# Side-chain swaps in a minibinder against a DUF1890 protein

The starting design is a helical, 69-residue minibinder that rests its second and third helices against a DUF1890 domain-containing protein from Methanomicrobiales.

Target: MPDSQPETRYKTNEKNDPMPGSAEPKSATLLLGCPEVPVQMAIALYMAHRLQKQGTEVLATGNPSVLNLLKVSDPEKRYLPQMIVLERCIGEVVEKKGICDLCEVFAHNDASIQYAGTMRYLLPGTRLVLVVFGRAPEVLAETITFPCEKIVEKAVHNPMQLKMKINGVFGWAASRT

Starting design: MEELLKGFTKKQRKIALKIIKIFKKQMKEQGQLKTKQAKNMLRIALIFSMGVPEEEIDKVVDKIWDKLQ

The predicted pose of the binder on its target:
């Protein structure tokens, strides 16, 4: 339906806009892995919150279990009003209906890496960012063979270091350092 | 390729051909046509987009992949 300027949406350089503001992504898809690693929920809701706060339309996708967990974690549906199961999300991307400016994949296992690669090839112009976490994220990150931005941090329960890295990549903390 | 896909509905074949075309172009441009990981990504895209049991894709995915090489 919206046939946005594909090259502008495809080839967003990570350095074109150093400050968050009105030129941030208009749409983002958050692809969550299965809900095995507790920190994922905190980080996903954090990113949804920051994206929504800056005006980005956010869609969450994943298996039914993780989407149900998101629903109970966002009971007023303020930050994640739209969720679709991963099968439907990928199908809509193929049919040119699920184009987004940012695709954010939360990866703690091999399946999530493969979902990210699938999205890479289906969305060649979309900014693809992988948050690789869990107990041994460096080992997992070494398996990535496709181009993407990577945020790699050991995190199972404590979101703090991962949040700080995410803030740096997205320019969010806007802190007065 | 049409012969490999004849067991699927018209809609499913249309989706499959689109995925195959996208993957061939992108993997060739990125030099990744030969990796096992790229084959599995194609498998995932087919299974999820066509809405068929993975066993149905597994019957054909090796041959599809061979034709992409």
């Amino acid at each position: 339906m919206p046939d946005s300027q594909p090259e502008t949406r495809y080839k967003t350089n990570e350095k074109n806009d150093p400050m968050p503001g009105s030129a941030e992504p208009k749409s983002a898809t958050l692809l969550l892995g299965c809900p095995e690693v507790p920190v994922q929920m905190a980080i996903a809701l954090y990113m949804a919150h920051r994206l929504q706060k800056q005006g980005t339309e956010v869609l969450a996708t994943g298996n039914p279990s993780v989407l149900n967990l998101l629903k109970v974690s966002d009971p007023e549906k303020r930050y994640l009003p739209q969720m679709i199961v991963l099968e439907r999300c990928i199908g809509e991307v193929v049919e040119k209906k699920g184009i987004c400016d940012l695709c954010e994949v939360f990866a703690h296992n091999d399946a999530s890496i493969q979902y990210a690669g699938t999205m890479r090839y289906l969305l060649p112009g979309t900014r693809l960012v992988l948050v690789v976490f869990g107990r041994a994220p460096e080992v997992l990150a070494e398996t990535i063979t496709f181009p993407c931005e990577k945020i790699v941090e050991k995190a199972v329960h404590n979101p703090m270091q991962l949040k700080m890295k995410i803030n740096g990549v997205f320019g969010w903390a806007a802190s007065r350092t | 390729m049409e012969e490999l896909l004849k067991g699927f509905t018209k809609k499913q074949r249309k989706i499959a051909l689109k995925i195959i075309k996208i993957f061939k172009k992108q993997m060739k441009e990125q030099g990744q046509l030969k990796t096992k990981q790229a084959k599995n990504m194609l498998r995932i895209a087919l299974i999820f987009s066509m809405g068929v049991p993975e066993e149905e894709i597994d019957k054909v995915v090796d041959k599809i992949w061979d034709k992409l090489q």

All structures are computed, and binding changes reflect a model's assessment of each variant's interface, not measurements.

Binder helix 2 runs across target V94, Y121, L122 and P124. Helix 3 reaches from the target loop at T143–F146, over Q114–Y121, to a patch around L86 and I90. Throughout, residues numbered up to 69 are the binder's, and higher numbers are the target's. Each design is made from, and compared with, the best one so far, called the baseline.

## I44F

Binder I44, in helix 3, lies against target Q114, Y115 and T118. With phenylalanine here, the design ranks far worse. No reliable pose emerges, but the ring may be too bulky to fit between the helices.

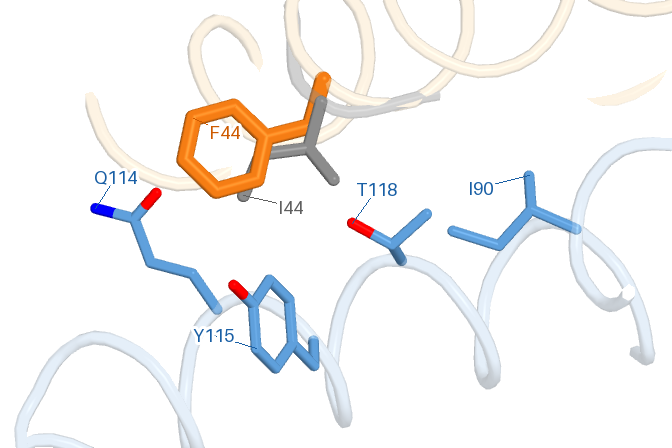
I44F near target Q114, Y115 and T118, with the old side chain gray, the new one orange and target residues blue. Dashes in these pictures mark polar contacts in a single prediction; the text follows the consensus of the predictions, so the two can differ.

## M41N and F48M

In helix 3, M41 contacts target G117, T118, Y121 and F146, while F48 covers L86, E87, I90 and Y115. Predicted binding is much stronger with both swaps, and this design becomes the baseline. N41 stays against G117 and T118 and adds a hydrogen bond to the Q114 backbone, while M48 keeps the ring's partners. Binder K18 trades its hydrogen bond to the V94 backbone for a salt bridge with E95. A compact amide and a flexible hydrophobic chain may each fit better, but their contributions cannot be separated.

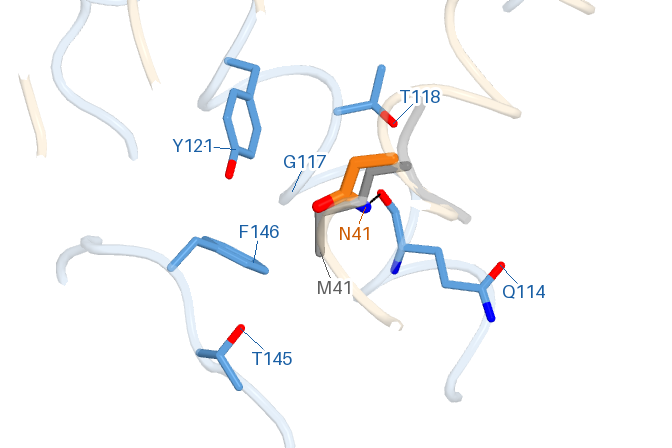
M41N among target Q114, G117, T118, Y121 and F146.

## M27F and W65F

M27 in helix 2 touches target Y121, and W65 in helix 4 has no lasting target contact. The pair of swaps is predicted to be harmless but brings no gain, so the baseline stays. F27 still meets Y121 and F65 remains off the interface, which may explain the tolerance.

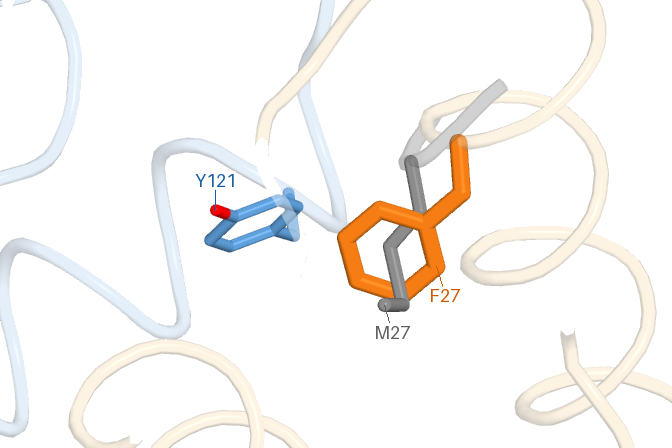
M27F beside target Y121.

## Q26R

Q26 in helix 2 rests on target Y121 and P124. Arginine is predicted to destabilize the complex severely. The binder cannot be placed with confidence, so a poor fit for the long, charged side chain is only a guess.

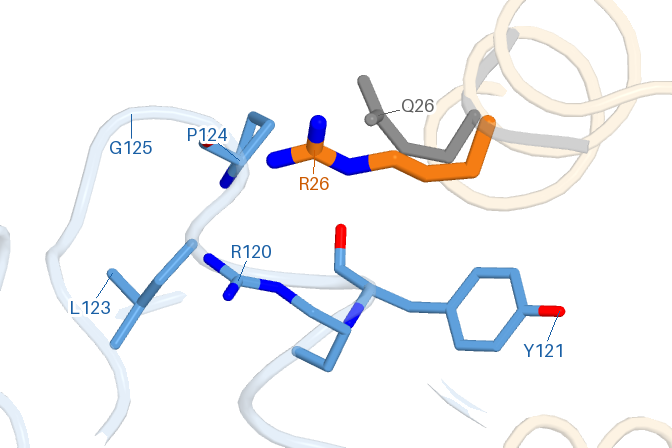
Q26R overlaid on the baseline pose, near target R120, Y121 and P124.

## S49A

S49 in helix 3 grazes target I90, G91 and V94. The alanine design ranks better and becomes the baseline. The contacts are unchanged and do not explain the gain. Alanine favors helices, however, and may suit this nonpolar patch better than serine does.

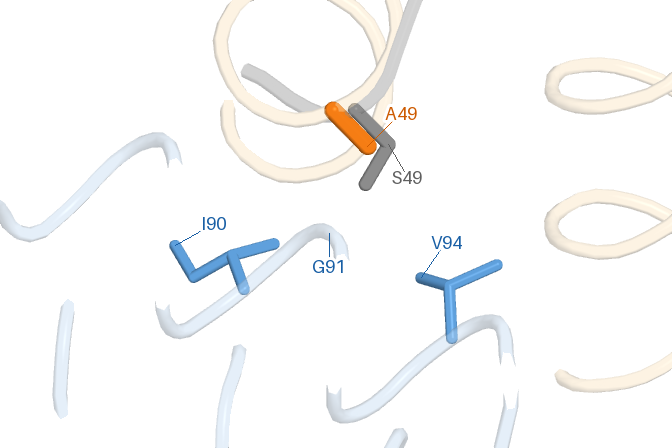
S49A facing target I90, G91 and V94.

## Q37L

Q37 in helix 3 hydrogen-bonds to the backbones of target T143 and T145 and to the T145 side chain, and it touches F146. The leucine design is expected to be a weaker binder. L37 merely leans on T145, and binder N41 also loses a hydrogen bond to Q114. The likely cost is that leucine has no polar group to offer the target loop.

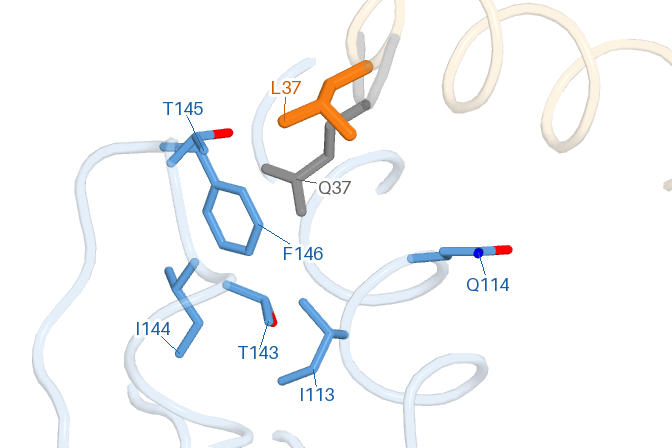
Q37L beside target Q114, T143, T145 and F146.

## I19L

I19 in helix 2 sits against target V94. Moving its branch point, as leucine does, is predicted to be very harmful. L19 contacts L122 instead, binder I22 loses L122, and Q37 loses its bond to T143. Although some contacts appear elsewhere, the new shape seems to disturb how the helices sit.

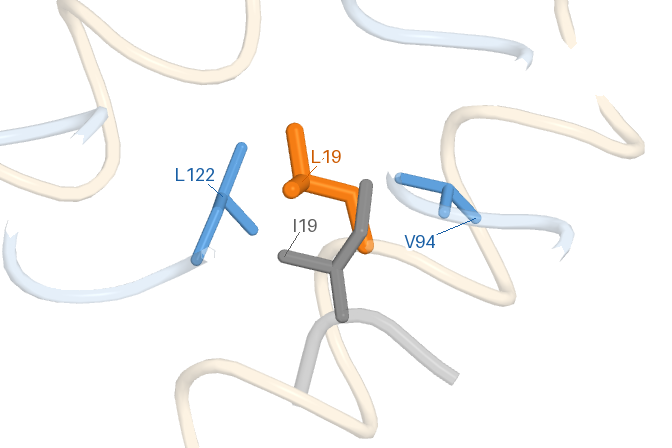
I19L with target V94 and L122.

## Q26V

Valine replaces the glutamine that lies on target Y121 and P124. Predicted binding is about the same, and the swap is not kept. V26 reaches both partners, suggesting that a compact nonpolar group can do glutamine's job in this baseline.

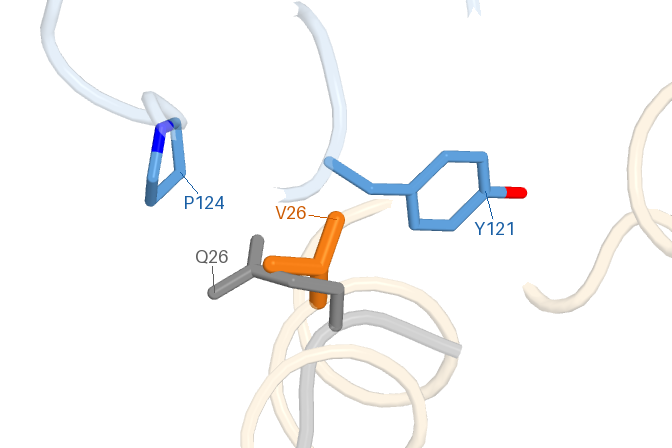
Q26V with target Y121 and P124.

## I44A

This swap trims the side chain that spans target Q114, Y115 and T118. The design ranks worse. A44 reaches only Q114, and binder N40 and N41 each lose a hydrogen bond to that residue. Given the phenylalanine result as well, isoleucine appears to fill a space of closely defined size.

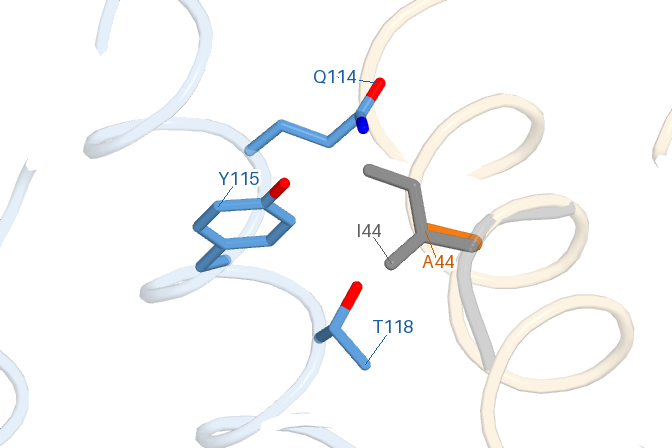
I44A facing target Q114, Y115 and T118.

## Q37S and N41S

Q37 bonds to target T143 and T145, while N41 bonds to Q114 and contacts G117, T118 and Y121. Shortening both to serine is predicted to destabilize the complex. S37 keeps only the bond to the T145 side chain, and S41 bonds to the G117 and T118 backbones in place of Q114. Serine probably lacks the reach of the amides, though either swap could be responsible.

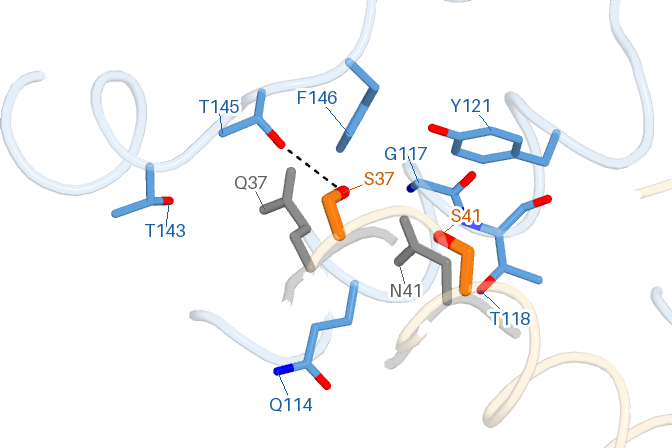
Q37S and N41S near target Q114, G117, T118, T143 and T145.

## I19A

Alanine replaces the helix 2 isoleucine that touches target V94. The swap is predicted to be harmless, and the baseline stands. A19 still meets V94, and binder I15 now contacts V94 and E95, perhaps making up for the lost bulk.

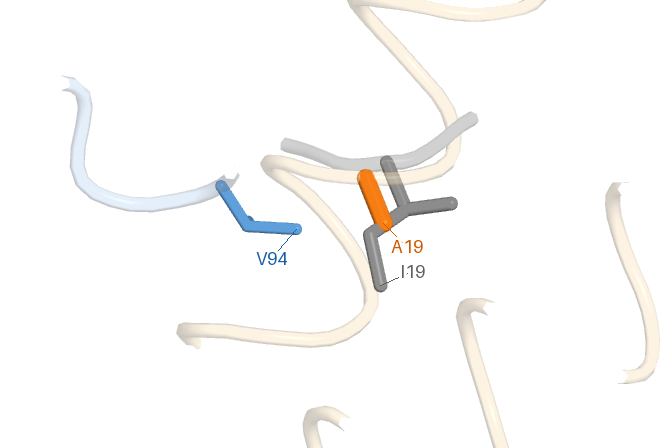
I19A beside target V94.

## Q26L

Leucine takes the place of Q26, the neighbor of target Y121 and P124. Predicted binding is much weaker. L26 holds only Y121, while binder I22, M27 and Q37 lose their links to L122, Y121 and T143, respectively. Since valine is tolerated, leucine's shape is a likelier cause than its lack of polarity.

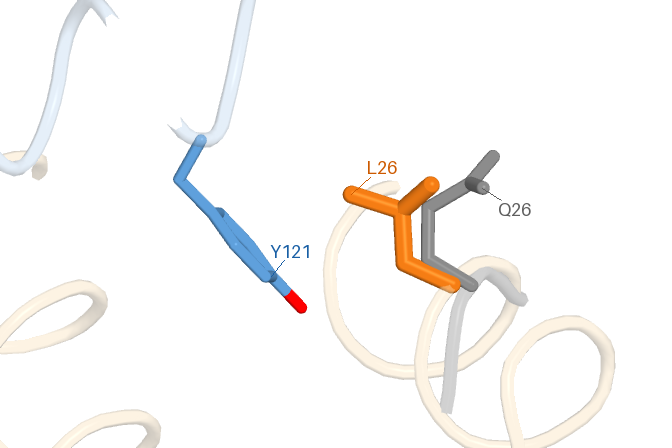
Q26L beside target Y121, with the old binder overlaid on the new pose.

## P53K

P53 lies in a binder loop and makes no persistent contact with the target. With lysine there, the design ranks about the same and is not carried forward. K53 also finds no partner, which probably accounts for the neutral result.

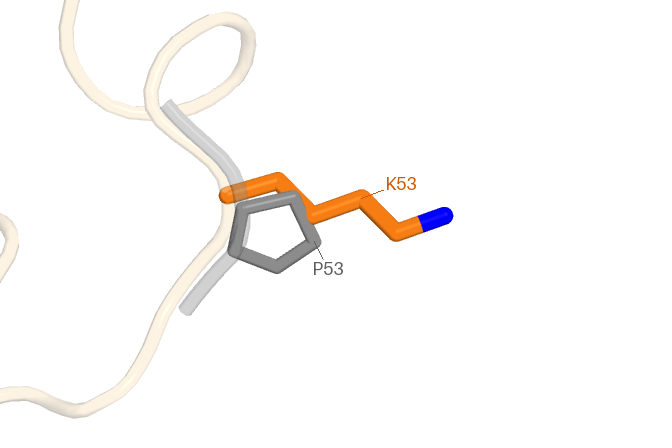
P53K, with no target residue close enough to draw.

## K18L, N41Q and I44L

K18 in helix 2 touches target V94 and pairs with E95, N41 hydrogen-bonds to Q114, and I44 covers Q114, Y115 and T118. The combined design is expected to be a far weaker binder. L18 cannot form the salt bridge, the longer Q41 drops the bonds to Q114, and L44 no longer meets T118. Binder Q37 also loses part of its hold on the target loop. Any of these losses could contribute.

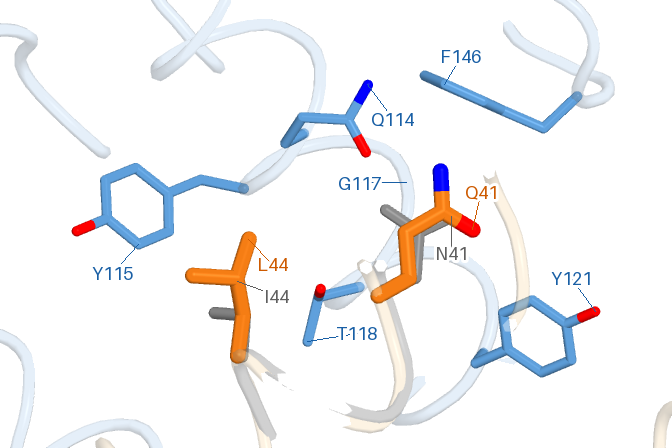
N41Q and I44L near target Q114, Y115, G117 and T118.

## Q32L, L33P and G51K

All three positions lie in binder loops. In the baseline, Q32 only brushes target Y121, and L33 and G51 have no regular partners. Together the swaps are predicted to be helpful, giving a new baseline. L32 nestles against R120, Y121 and P147, the P33 backbone hydrogen-bonds to Y121, and K51 stays off the interface. Binder Q26 gains bonds to the R120 and Y121 backbones, and T35 gains one to T145. Better nonpolar packing and a stiffer loop are plausible reasons, though no swap is tested alone.

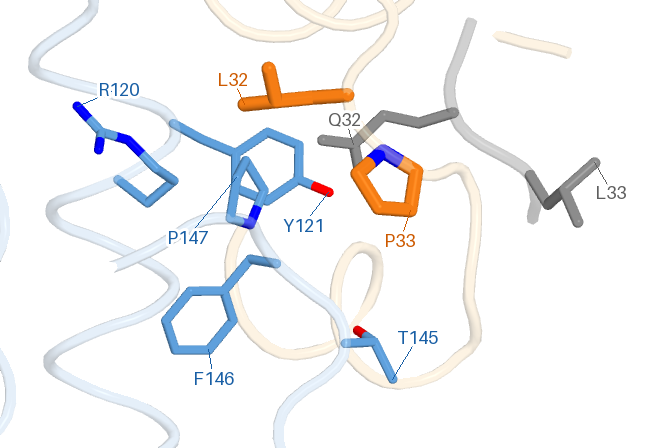
Q32L and L33P near target R120, Y121 and P147, with the old binder overlaid on the new pose.

## P33E

P33 bonds through its backbone to target Y121. Glutamate here is predicted to be harmful. E33 only skims Y121, binder T35 lets go of T145, and F23 loses L122. Proline's ring may hold the loop in a shape that supports these contacts.

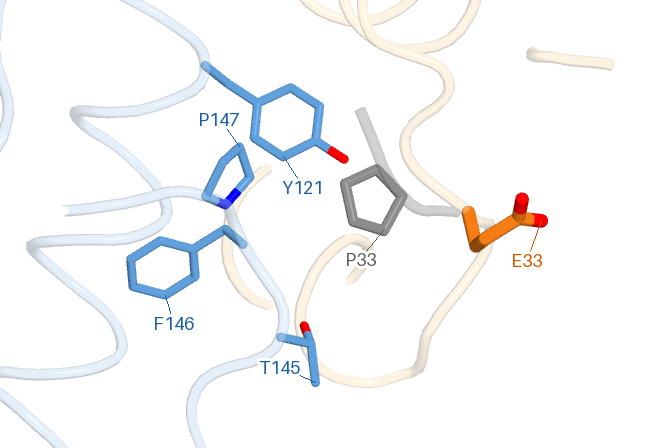
P33E near target Y121, T145, F146 and P147.

## P33D and N40T

These swaps replace the proline bonded to target Y121 and the helix 3 asparagine bonded to Q114. The design ranks worse. D33 scarcely reaches Y121, T40 touches Q114 without a hydrogen bond, and binder Q26 loses its bonds to the target backbone. A looser loop or an unwelcome negative charge would fit both swaps at position 33, but N40T may share the cost.

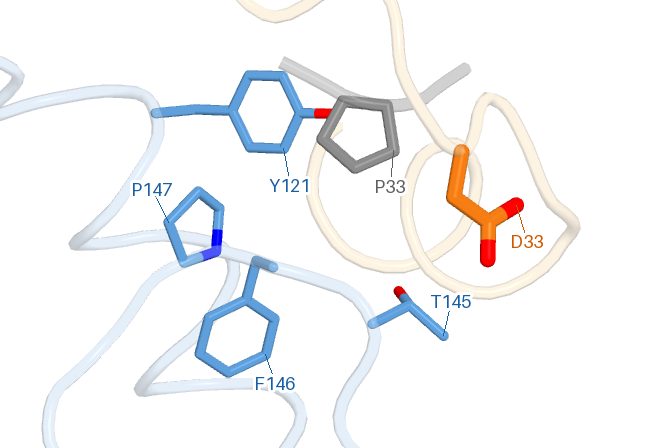
P33D near target Y121, T145, F146 and P147.

## M41N, F48M, S49A, Q32L, L33P and G51K together

The best design carries these six swaps. It ranks far better than the starting design, and its interface is predicted with confidence.

Final design: MEELLKGFTKKQRKIALKIIKIFKKQMKEQGLPKTKQAKNNLRIALIMAMKVPEEEIDKVVDKIWDKLQ

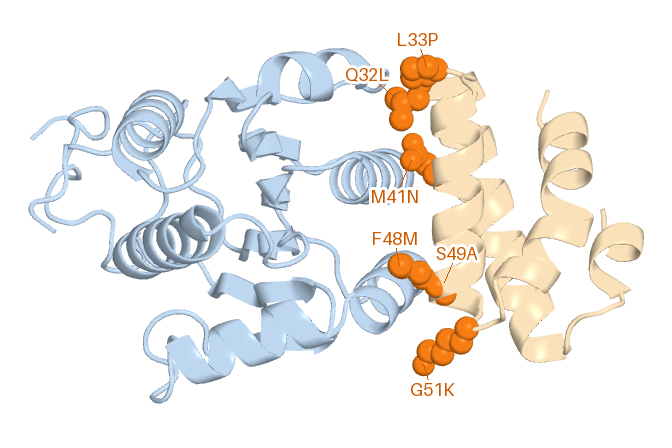
The final complex, with the target pale blue, the binder pale orange and side chains that differ from the start as orange spheres.

The predictions favor a helix 3 that runs from polar to nonpolar. Amides at binder positions 37, 40 and 41 supply hydrogen bonds to target T143, T145 and Q114. Isoleucine at 44 fits against Y115 and T118, where both a ring and a methyl group fare worse. Methionine at 48, favored jointly with N41, covers the patch around L86 and I90, and alanine outranks serine at 49.

Along helix 2, the favored design pairs K18 with target E95 and lays I19, I22 and F23 across V94, L122 and Y121. The following loop wraps Y121 with a leucine at 32 and a proline at 33. The predictions argue against leucine at 19, 26 or 37, arginine at 26, an acidic residue at 33, and shortening both 37 and 41 to serine. Alanine at 19 and valine at 26 are tolerated where leucine is not, so shape appears to matter more than hydrophobicity at these positions.